# A nanobody against a YbjN domain-containing protein

The target is a YbjN domain-containing protein from Cytophagales, possibly a single domain of it.

Target sequence: MIATANPATNKHVQNYLRGLAEEVNGKYTDYSDDTIIVTIPLSDGRYQNVKGYIIPRGDGVMLEFMSKVCKMEDYPNISLAELLELNNGLCYSKILLKDGYVEVGSSTKYELCTYDQVRYMIFEVARVADELEHRFTGADVY

Starting nanobody, numbered sequentially along the chain: EVQLVESGGGVVQPGGSLRLSCVASRIIGLLISVAWYRQTPGNQRDWLATINLGGSTNYADSVKGRFTVSRDNAKNTVYLQMNSLRPEDTALYYCRDALGGYWGQGTLVTVSS

Predicted starting complex, target first:
């Protein structure tokens, strides 16, 4: 299947992601034509926001998912080695540093993925970001 | 917070097989990275195997070829298939959520005649 980036493709992808959010009893929020937020329920009544981007690339579409964890300067005791070691256990996502923030991100070509793969990507991003936030905010007084 | 429960332990003769299960409770999402460990009295827990969300696995040399870790994401369950069991495999077996560092309570495996 070959898809091109256009308004109809973006709407199709957005409906796909809306259906996914509904299936997991999450929330779906339209942010713009190419950006959505999926709010994922986690254990103990916690939720995590995952921002999704629909990005034209060549003759296809890239789906990117992102969740911010924290600003590094607010948590000077973060072990970068520990974060790198945690990446070894991840399949679909990575923990990364971007513009002074710890983030969790995942990406795939829309045309090459399955529904289950996208679901797993979003859950992995959400779970990892939530666990890291919980770990870091428990140590600081800010 | 993830809570893990192991099951499937028991008594088996040398050369036998057992399948252990690790089930997460109090979680809506998926187990991301799960590791199996075992422990004999007076010793540290020994790492055996790890599986990530996508099914990629790594094994300790001591169990490679005899033990297989697998997962069923629809059931949010991770398994440890143990074949060709030996008396030295007798131990408490634990699963661990490697992301959060949470441990289960353990399930006892005894390999004896």
């Amino acid at each position: 299947m070959i898809a091109t980036a256009n308004p109809a493709t973006n709407k199709h992808v957005q409906n796909y992601l809306r259906g996914l959010a509904e299936e997991v009893n999450g929330k779906y929020t339209d942010y713009s034509d190419d950006t959505i937020i999926v709010t994922i329920p986690l254990s103990d009544g916690r939720y995590q926001n995952v921002k999704g981007y629909i990005i034209p690339r060549g003759d296809g579409v890239m789906l990117e998912f992102m969740s911010k964890v924290c600003k590094m300067e607010d948590y000077p005791n973060i072990s970068l080695a520990e974060l790198l070691e945690l990446n070894n256990g991840l399949c679909y996502s990575k923990i990364l540093l971007k513009d002074g923030y710890v983030e969790v991100g995942s990406s795939t070509k829309y045309e090459l993925c399955t529904y289950d793969q996208v679901r797993y990507m979003i859950f992995e991003v959400a779970r990892v970001a939530d666990e890291l936030e919980h770990r870091f905010t428990g140590a600081d007084v800010y | 917070e993830v809570q893990l429960v192991e099951s499937g332990g028991g008594v088996v003769q040398p050369g036998g097989s057992l399948r252990l299960s690790c089930v997460a409770s109090r979680i809506i999402g998926l187990l991301i990275s799960v590791a199996w460990y075992r422990q004999t009295p007076g010793n540290q827990r020994d790492w055996l195997a790890t599986i990530n969300l996508g099914g990629s696995t790594n094994y300790a040399d001591s169990v490679k070829g005899r033990f297989t870790v697998s997962r069923d994401n629809a059931k949010n369950t991770v398994y440890l298939q143990m074949n060709s069991l030996r008396p030295e495999d007798t131990a408490l077996y634990y699963c661990r959520d490697a992301l959060g560092g949470y441990w289960g309570q353990g399930t006892l495996v005894t390999v004896s005649s």

Every structure and every effect on binding described here is a computational prediction, not a measurement.

## The CDR3 and CDR2 loops

Trial 1 swaps G to R at position 100, in the binder's CDR3, where the glycine grazes the target's E131 and R135. With this swap, the binder is predicted to bind far less tightly than the reference, meaning the best design so far. No reliable bound pose emerges. Arginine may be too bulky here, or be repelled by the target's R135.

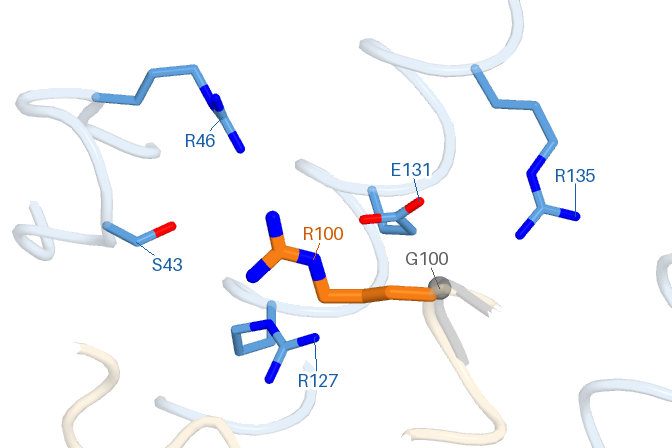
G to R at position 100, laid onto the reference pose, with the old side chain gray, the new one orange and target residues, including E131 and R135, blue. Here and below, any dashes link polar atoms that lie close in one sampled model; some don't hold up in repeat predictions, and the text doesn't count them.

Trial 2 swaps L to M at position 53, in CDR2, where the leucine rests against the target's Y92, Y120 and E124. The model expects binding to fall. Methionine reaches the same residues, so the contacts alone do not explain the loss.

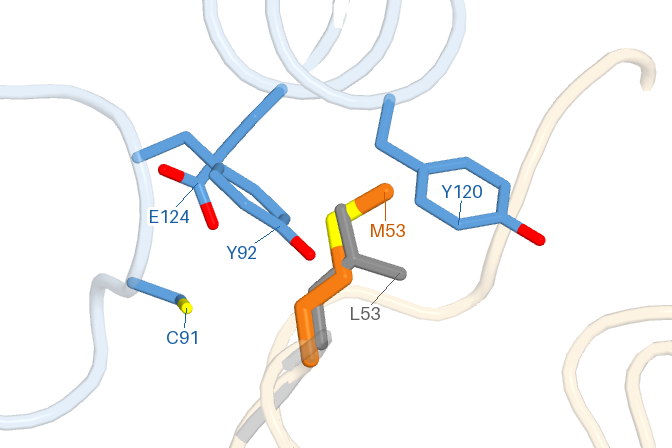
L to M at position 53, beside target residues Y92, Y120 and E124.

Trial 3 combines G to D at position 29, in CDR1, with L to F at position 53. The glycine brushes the target's F123, while the leucine meets its Y92, Y120 and E124. In the prediction, this form performs worse than the reference. Its placement is uncertain, and either swap could be responsible.

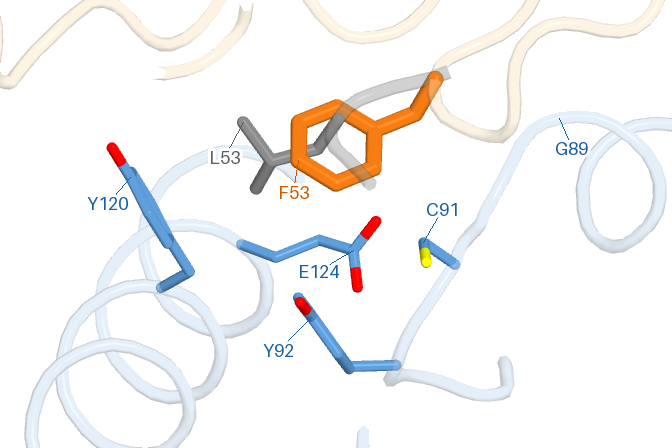
L to F at position 53, beside target residues C91, Y92, Y120 and E124.

## CDR1 and the target's strand

Trial 4 swaps I to L at both positions 28 and 32, in CDR1. I28 lies against P41 and L42 on a target strand, and I32 against E124 and R127 on a target helix. With both swaps, predicted binding is much weaker, and the binder finds no dependable pose. Leucine and isoleucine differ only in branching, so shape probably matters at one or both sites.

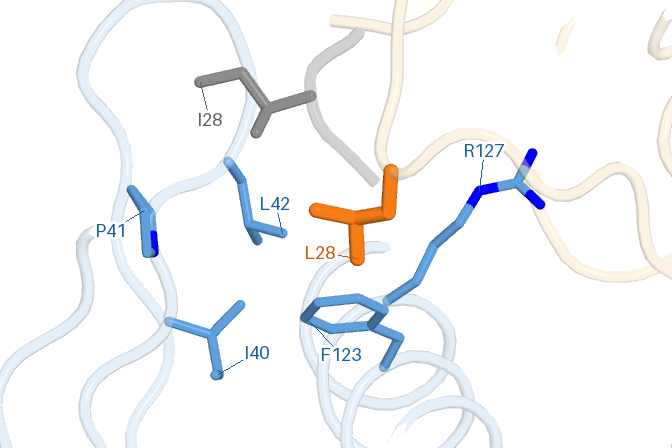
I to L at position 28, near target residues I40, P41, L42 and F123.

Trial 5 pairs I to V at position 28 with G to D at position 29. The isoleucine contacts the target's P41 and L42, and the glycine skims its F123. The model expects binding to rise, and this design becomes the reference.

V28 sits among the target's V24, I40, L42 and F123, while D29 only grazes its L42, S43 and R127. The binder's R26 gains hydrogen bonds to the strand's backbone, while its I32, S33 and N52 lose contact with the target's R127, G89 and C91, respectively. The smaller valine may let the loop settle into a hydrophobic pocket, though neither swap is tested alone.

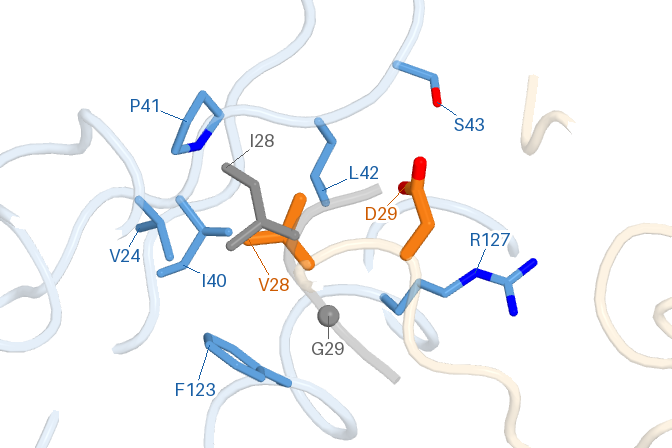
I to V at position 28 and G to D at position 29, with the old binder laid onto the new pose, near target residues V24, I40, L42, S43 and F123.

## CDR3 along the helix

Trial 6 swaps L to F at position 99. This CDR3 leucine lies against the target's R127, V128 and E131, and its backbone hydrogen-bonds to R135. The phenylalanine form is predicted to perform far worse than the reference. It keeps the hydrogen bond and reaches the target's L86, L90 and L132, but leaves R127. Touching more residues need not mean a better fit: the ring may push the loop out of place.

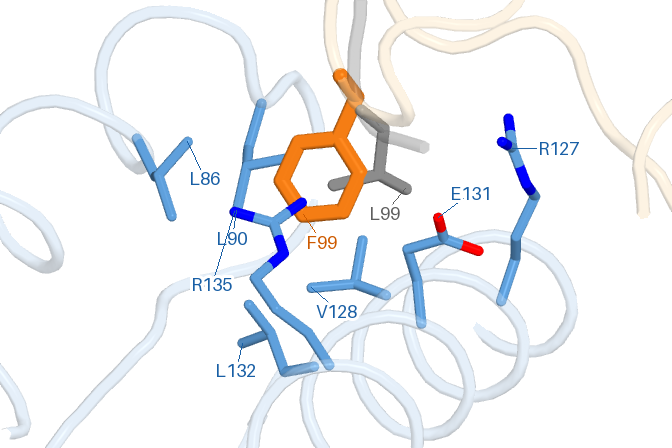
L to F at position 99, among target residues L86, L90, R127, V128 and E131.

Trial 7 swaps G to S at position 101, a CDR3 site with no lasting target contact. With serine, the modelled binder holds the target far less tightly and has no clear pose. Contacts offer no explanation, but the loop may need a backbone conformation that only glycine adopts easily.

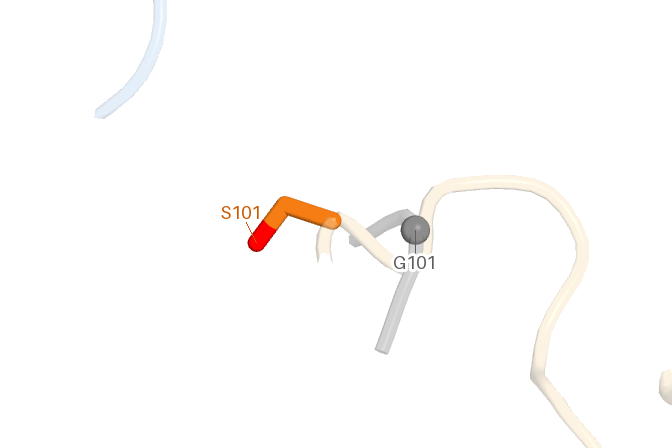
G to S at position 101, laid onto the reference pose, with no target residue near enough to draw.

## CDR1 between strand and helix

Trial 8 combines V to T at position 28 with L to M at position 30. V28 contacts the target's V24, I40, L42 and F123. L30 rests on the target's Y120, F123 and E124, and its backbone hydrogen-bonds to R127. For this pair, the model expects binding to fall. T28 gains a hydrogen bond to the backbone of the target's P41 but leaves L42, and M30 leaves E124. This trial cannot separate the two effects.

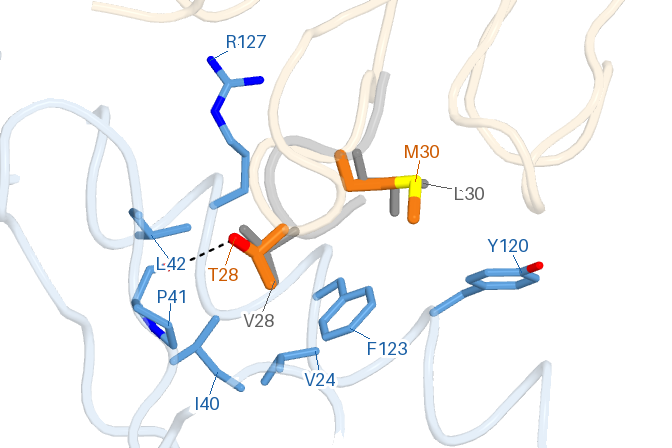
V to T at position 28 and L to M at position 30, near target residues I40, P41, Y120 and F123.

Trial 9 makes only the swap of L to M at position 30, again replacing the leucine on the target's Y120, F123 and E124. This form is computed to perform worse than the reference. M30 loses E124, and the binder's V28 slips away from the target's L42 and F123. Leucine therefore seems to help seat the neighboring part of the loop.

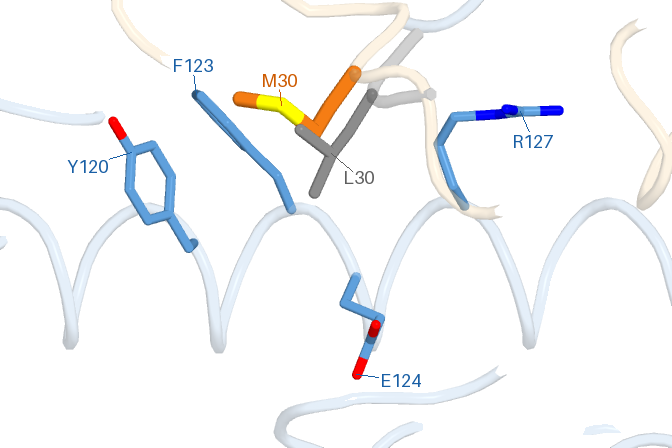
L to M at position 30, beside target residues Y120, F123, E124 and R127.

Trial 10 swaps I to L at position 32, which now touches the target's E124. With leucine, the binder is predicted to bind much less tightly, and it cannot be placed reliably. Isoleucine's branch close to the backbone may be what fits here. This swap could also account for the loss in trial 4.

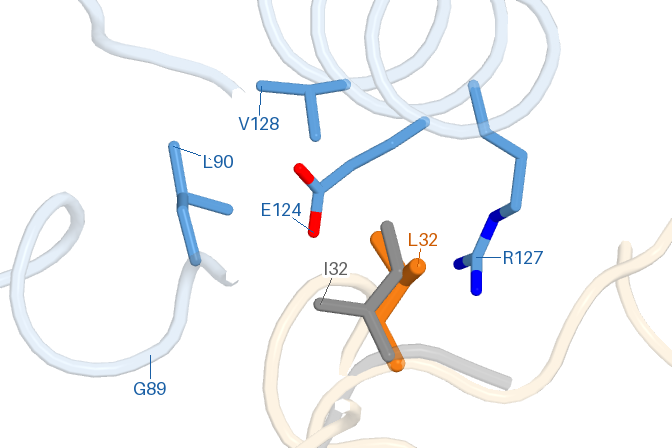
I to L at position 32, near target residues E124, R127 and V128.

Trial 11 joins D to P at position 29 with Y to I at position 102, in CDR3. D29 lightly touches the target's L42, S43 and R127, while Y102 lies against its E131 and hydrogen-bonds to it. The model expects binding to fall sharply and gives no trustworthy pose. Proline may constrain CDR1, and isoleucine lacks tyrosine's hydroxyl, so either could be at fault.

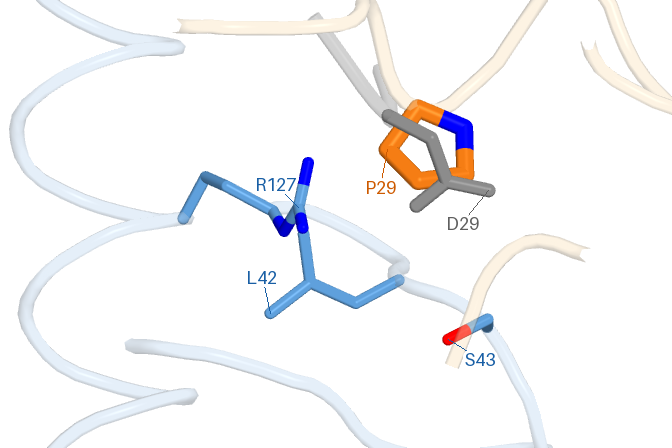
D to P at position 29, near target residues L42, S43 and R127.

Trial 12 makes only the swap of V to T at position 28, where valine meets the target's V24, I40, L42 and F123. The threonine form is predicted to perform better than the reference and replaces it.

T28 keeps all of these partners but L42 and hydrogen-bonds to the backbone of the target's P41, as the binder's R26 loses its own bond there. The binder's D29 gains a bond to the backbone of the target's S43, and I32 regains the target's R127. Threonine has nearly valine's shape, so it probably fills the pocket while adding a polar anchor. The loss in trial 8 now points to methionine: a useful swap can be hidden by its partner.

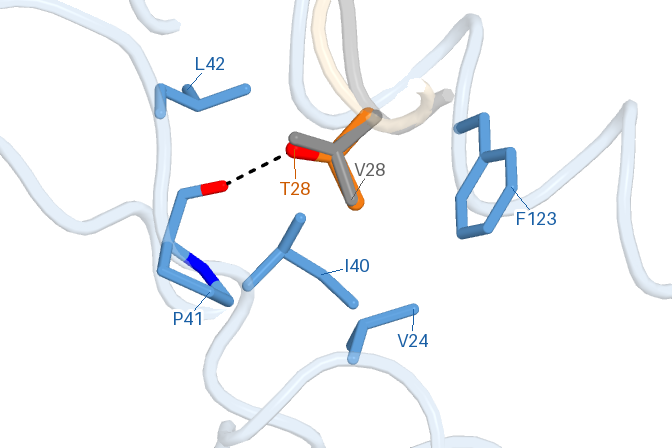
V to T at position 28, among target residues V24, I40, P41 and F123.

Trial 13 swaps D to H at position 29, where aspartate now hydrogen-bonds to both the backbone and the side chain of the target's S43. With histidine, predicted binding is weaker. H29 leans on the target's R127 instead, which apparently does not repay the lost bonds.

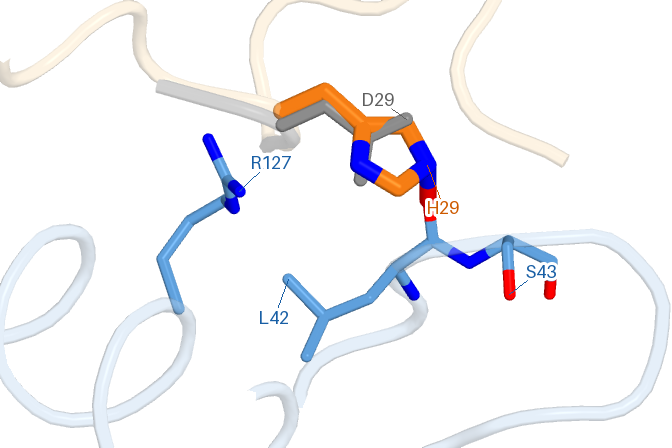
D to H at position 29, near target residues L42, S43 and R127.

## The helical face and the rim of the site

Trial 14 combines L to V at position 30 with L to R at position 99. L30 covers the target's Y120, F123 and E124, and L99 its R127, V128 and E131. For this pair, the model expects binding to drop steeply, and no pose is convincing. Valine may be too short, or arginine may be unwelcome near the target's R127 and R135.

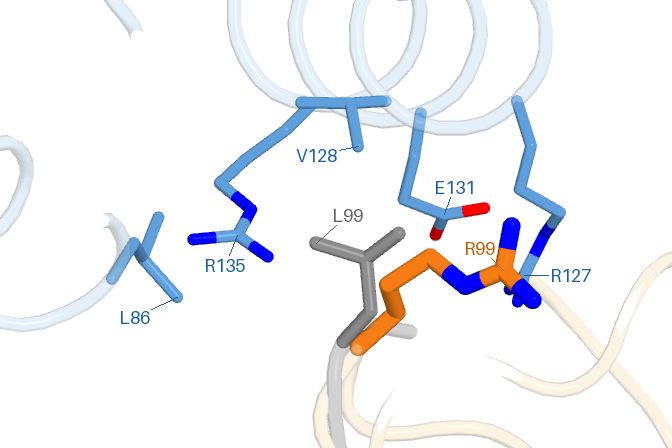
L to R at position 99, laid onto the reference pose, near target residues R127, V128, E131 and R135.

Trial 15 revisits I to L at position 32, now that the isoleucine touches both E124 and R127 of the target. This form is predicted to perform far worse than the reference. L32 keeps E124 but loses R127. The same result on two backgrounds strengthens the case that branching matters here.

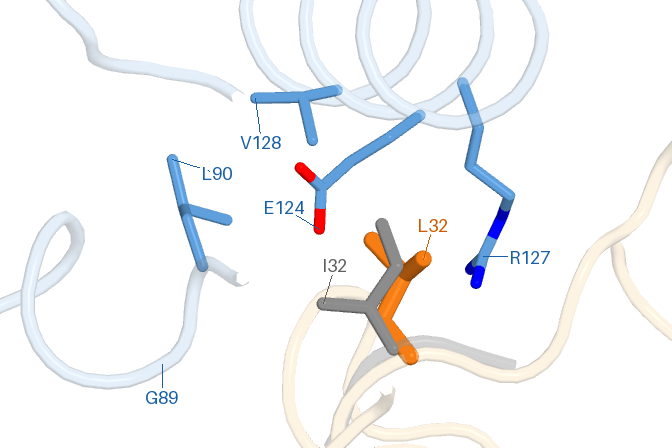
I to L at position 32, beside target residues G89, L90, E124 and R127.

Trial 16 swaps L to A at position 53, where the CDR2 leucine now meets the target's C91, Y92 and E124. With alanine, the binder is expected to bind less tightly. A53 touches the target's L90 and C91 and forms a backbone hydrogen bond with G89, while the binder's I32 shifts from the target's R127 to V128. Alanine seems too short to reach Y92 and E124. Since methionine also loses, shape probably counts alongside size.

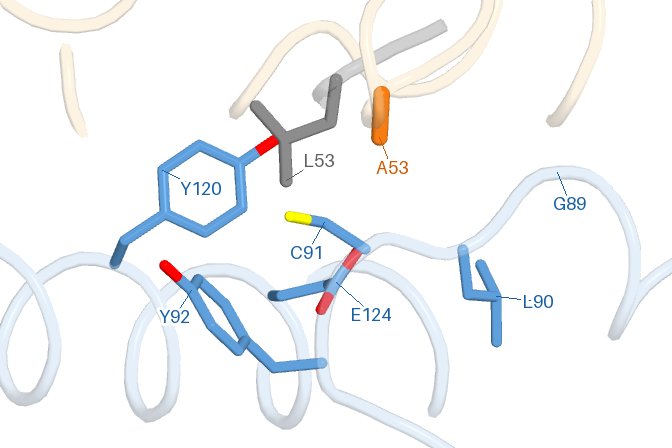
L to A at position 53, near target residues G89, L90, C91 and Y92.

Trial 17 pairs L to D at position 30 with Y to R at position 102. L30 lies on the target's Y120, F123 and E124, and Y102 bonds to its E131. The model expects a large fall in binding and leaves the pose unresolved. Aspartate would put a negative charge beside aromatic rings and a glutamate, a plausible cost, but losing the tyrosine may contribute too.

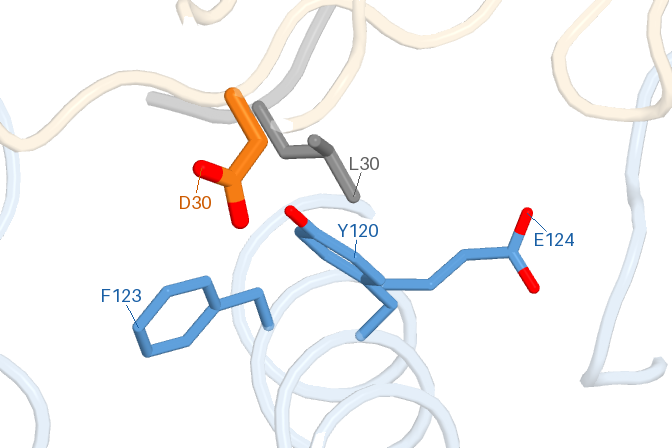
L to D at position 30, laid onto the reference pose, beside target residues Y120, F123 and E124.

Trial 18 swaps R to I at position 26, in CDR1, where arginine rests on L42 of the target's strand. In the prediction, the isoleucine form performs better than the reference, and it is kept. I26 lies against the target's S43. A compact side chain may be cheaper to hold in place than a long, charged one, although this small change in contacts does not settle the reason.

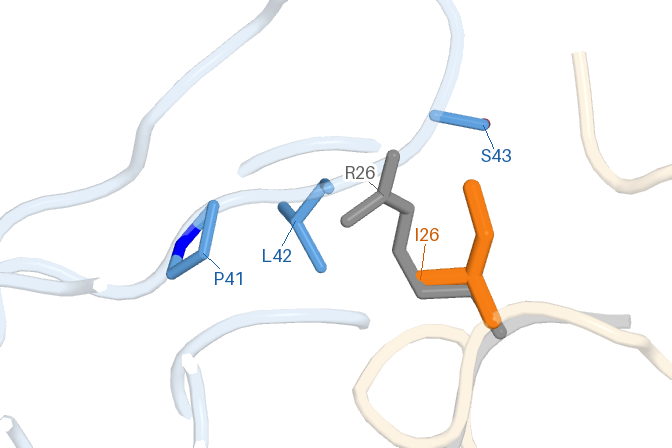
R to I at position 26, beside target residues P41, L42 and S43.

## The interface as a whole

The best design carries R to I at position 26, I to T at position 28 (by way of valine) and G to D at position 29. It is predicted to bind far better than the starting nanobody, with a confidently modelled interface.

Final sequence: EVQLVESGGGVVQPGGSLRLSCVASIITDLLISVAWYRQTPGNQRDWLATINLGGSTNYADSVKGRFTVSRDNAKNTVYLQMNSLRPEDTALYYCRDALGGYWGQGTLVTVSS

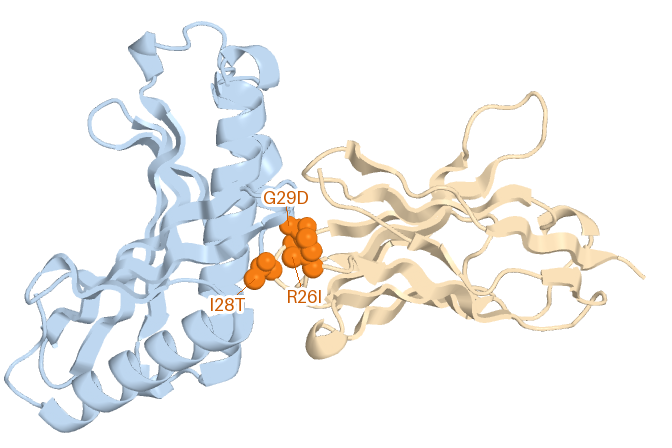
The final complex, with the target pale blue, the binder pale orange and the side chains that differ from the start as orange spheres.

Along the target's strand, the predictions favor compact CDR1 side chains. These are isoleucine at binder position 26, threonine at 28 to fill the pocket and bond to the backbone of the target's P41, and aspartate at 29 to bond to its S43.

Along the target's helix, they favor branched hydrophobic residues of a particular shape: leucine at binder positions 30, 53 and 99, and isoleucine at 32. Polar contacts surround these, with the binder's D97 forming a salt bridge to the target's R127, and its N73 and Y102 hydrogen-bonding to the target's Y120 and E131, though none of these is tested alone.

The predictions argue against replacing the binder's glycines at 100 and 101, against histidine at 29, and against reshaping the hydrophobic anchors, even by swaps as mild as leucine to methionine or isoleucine to leucine.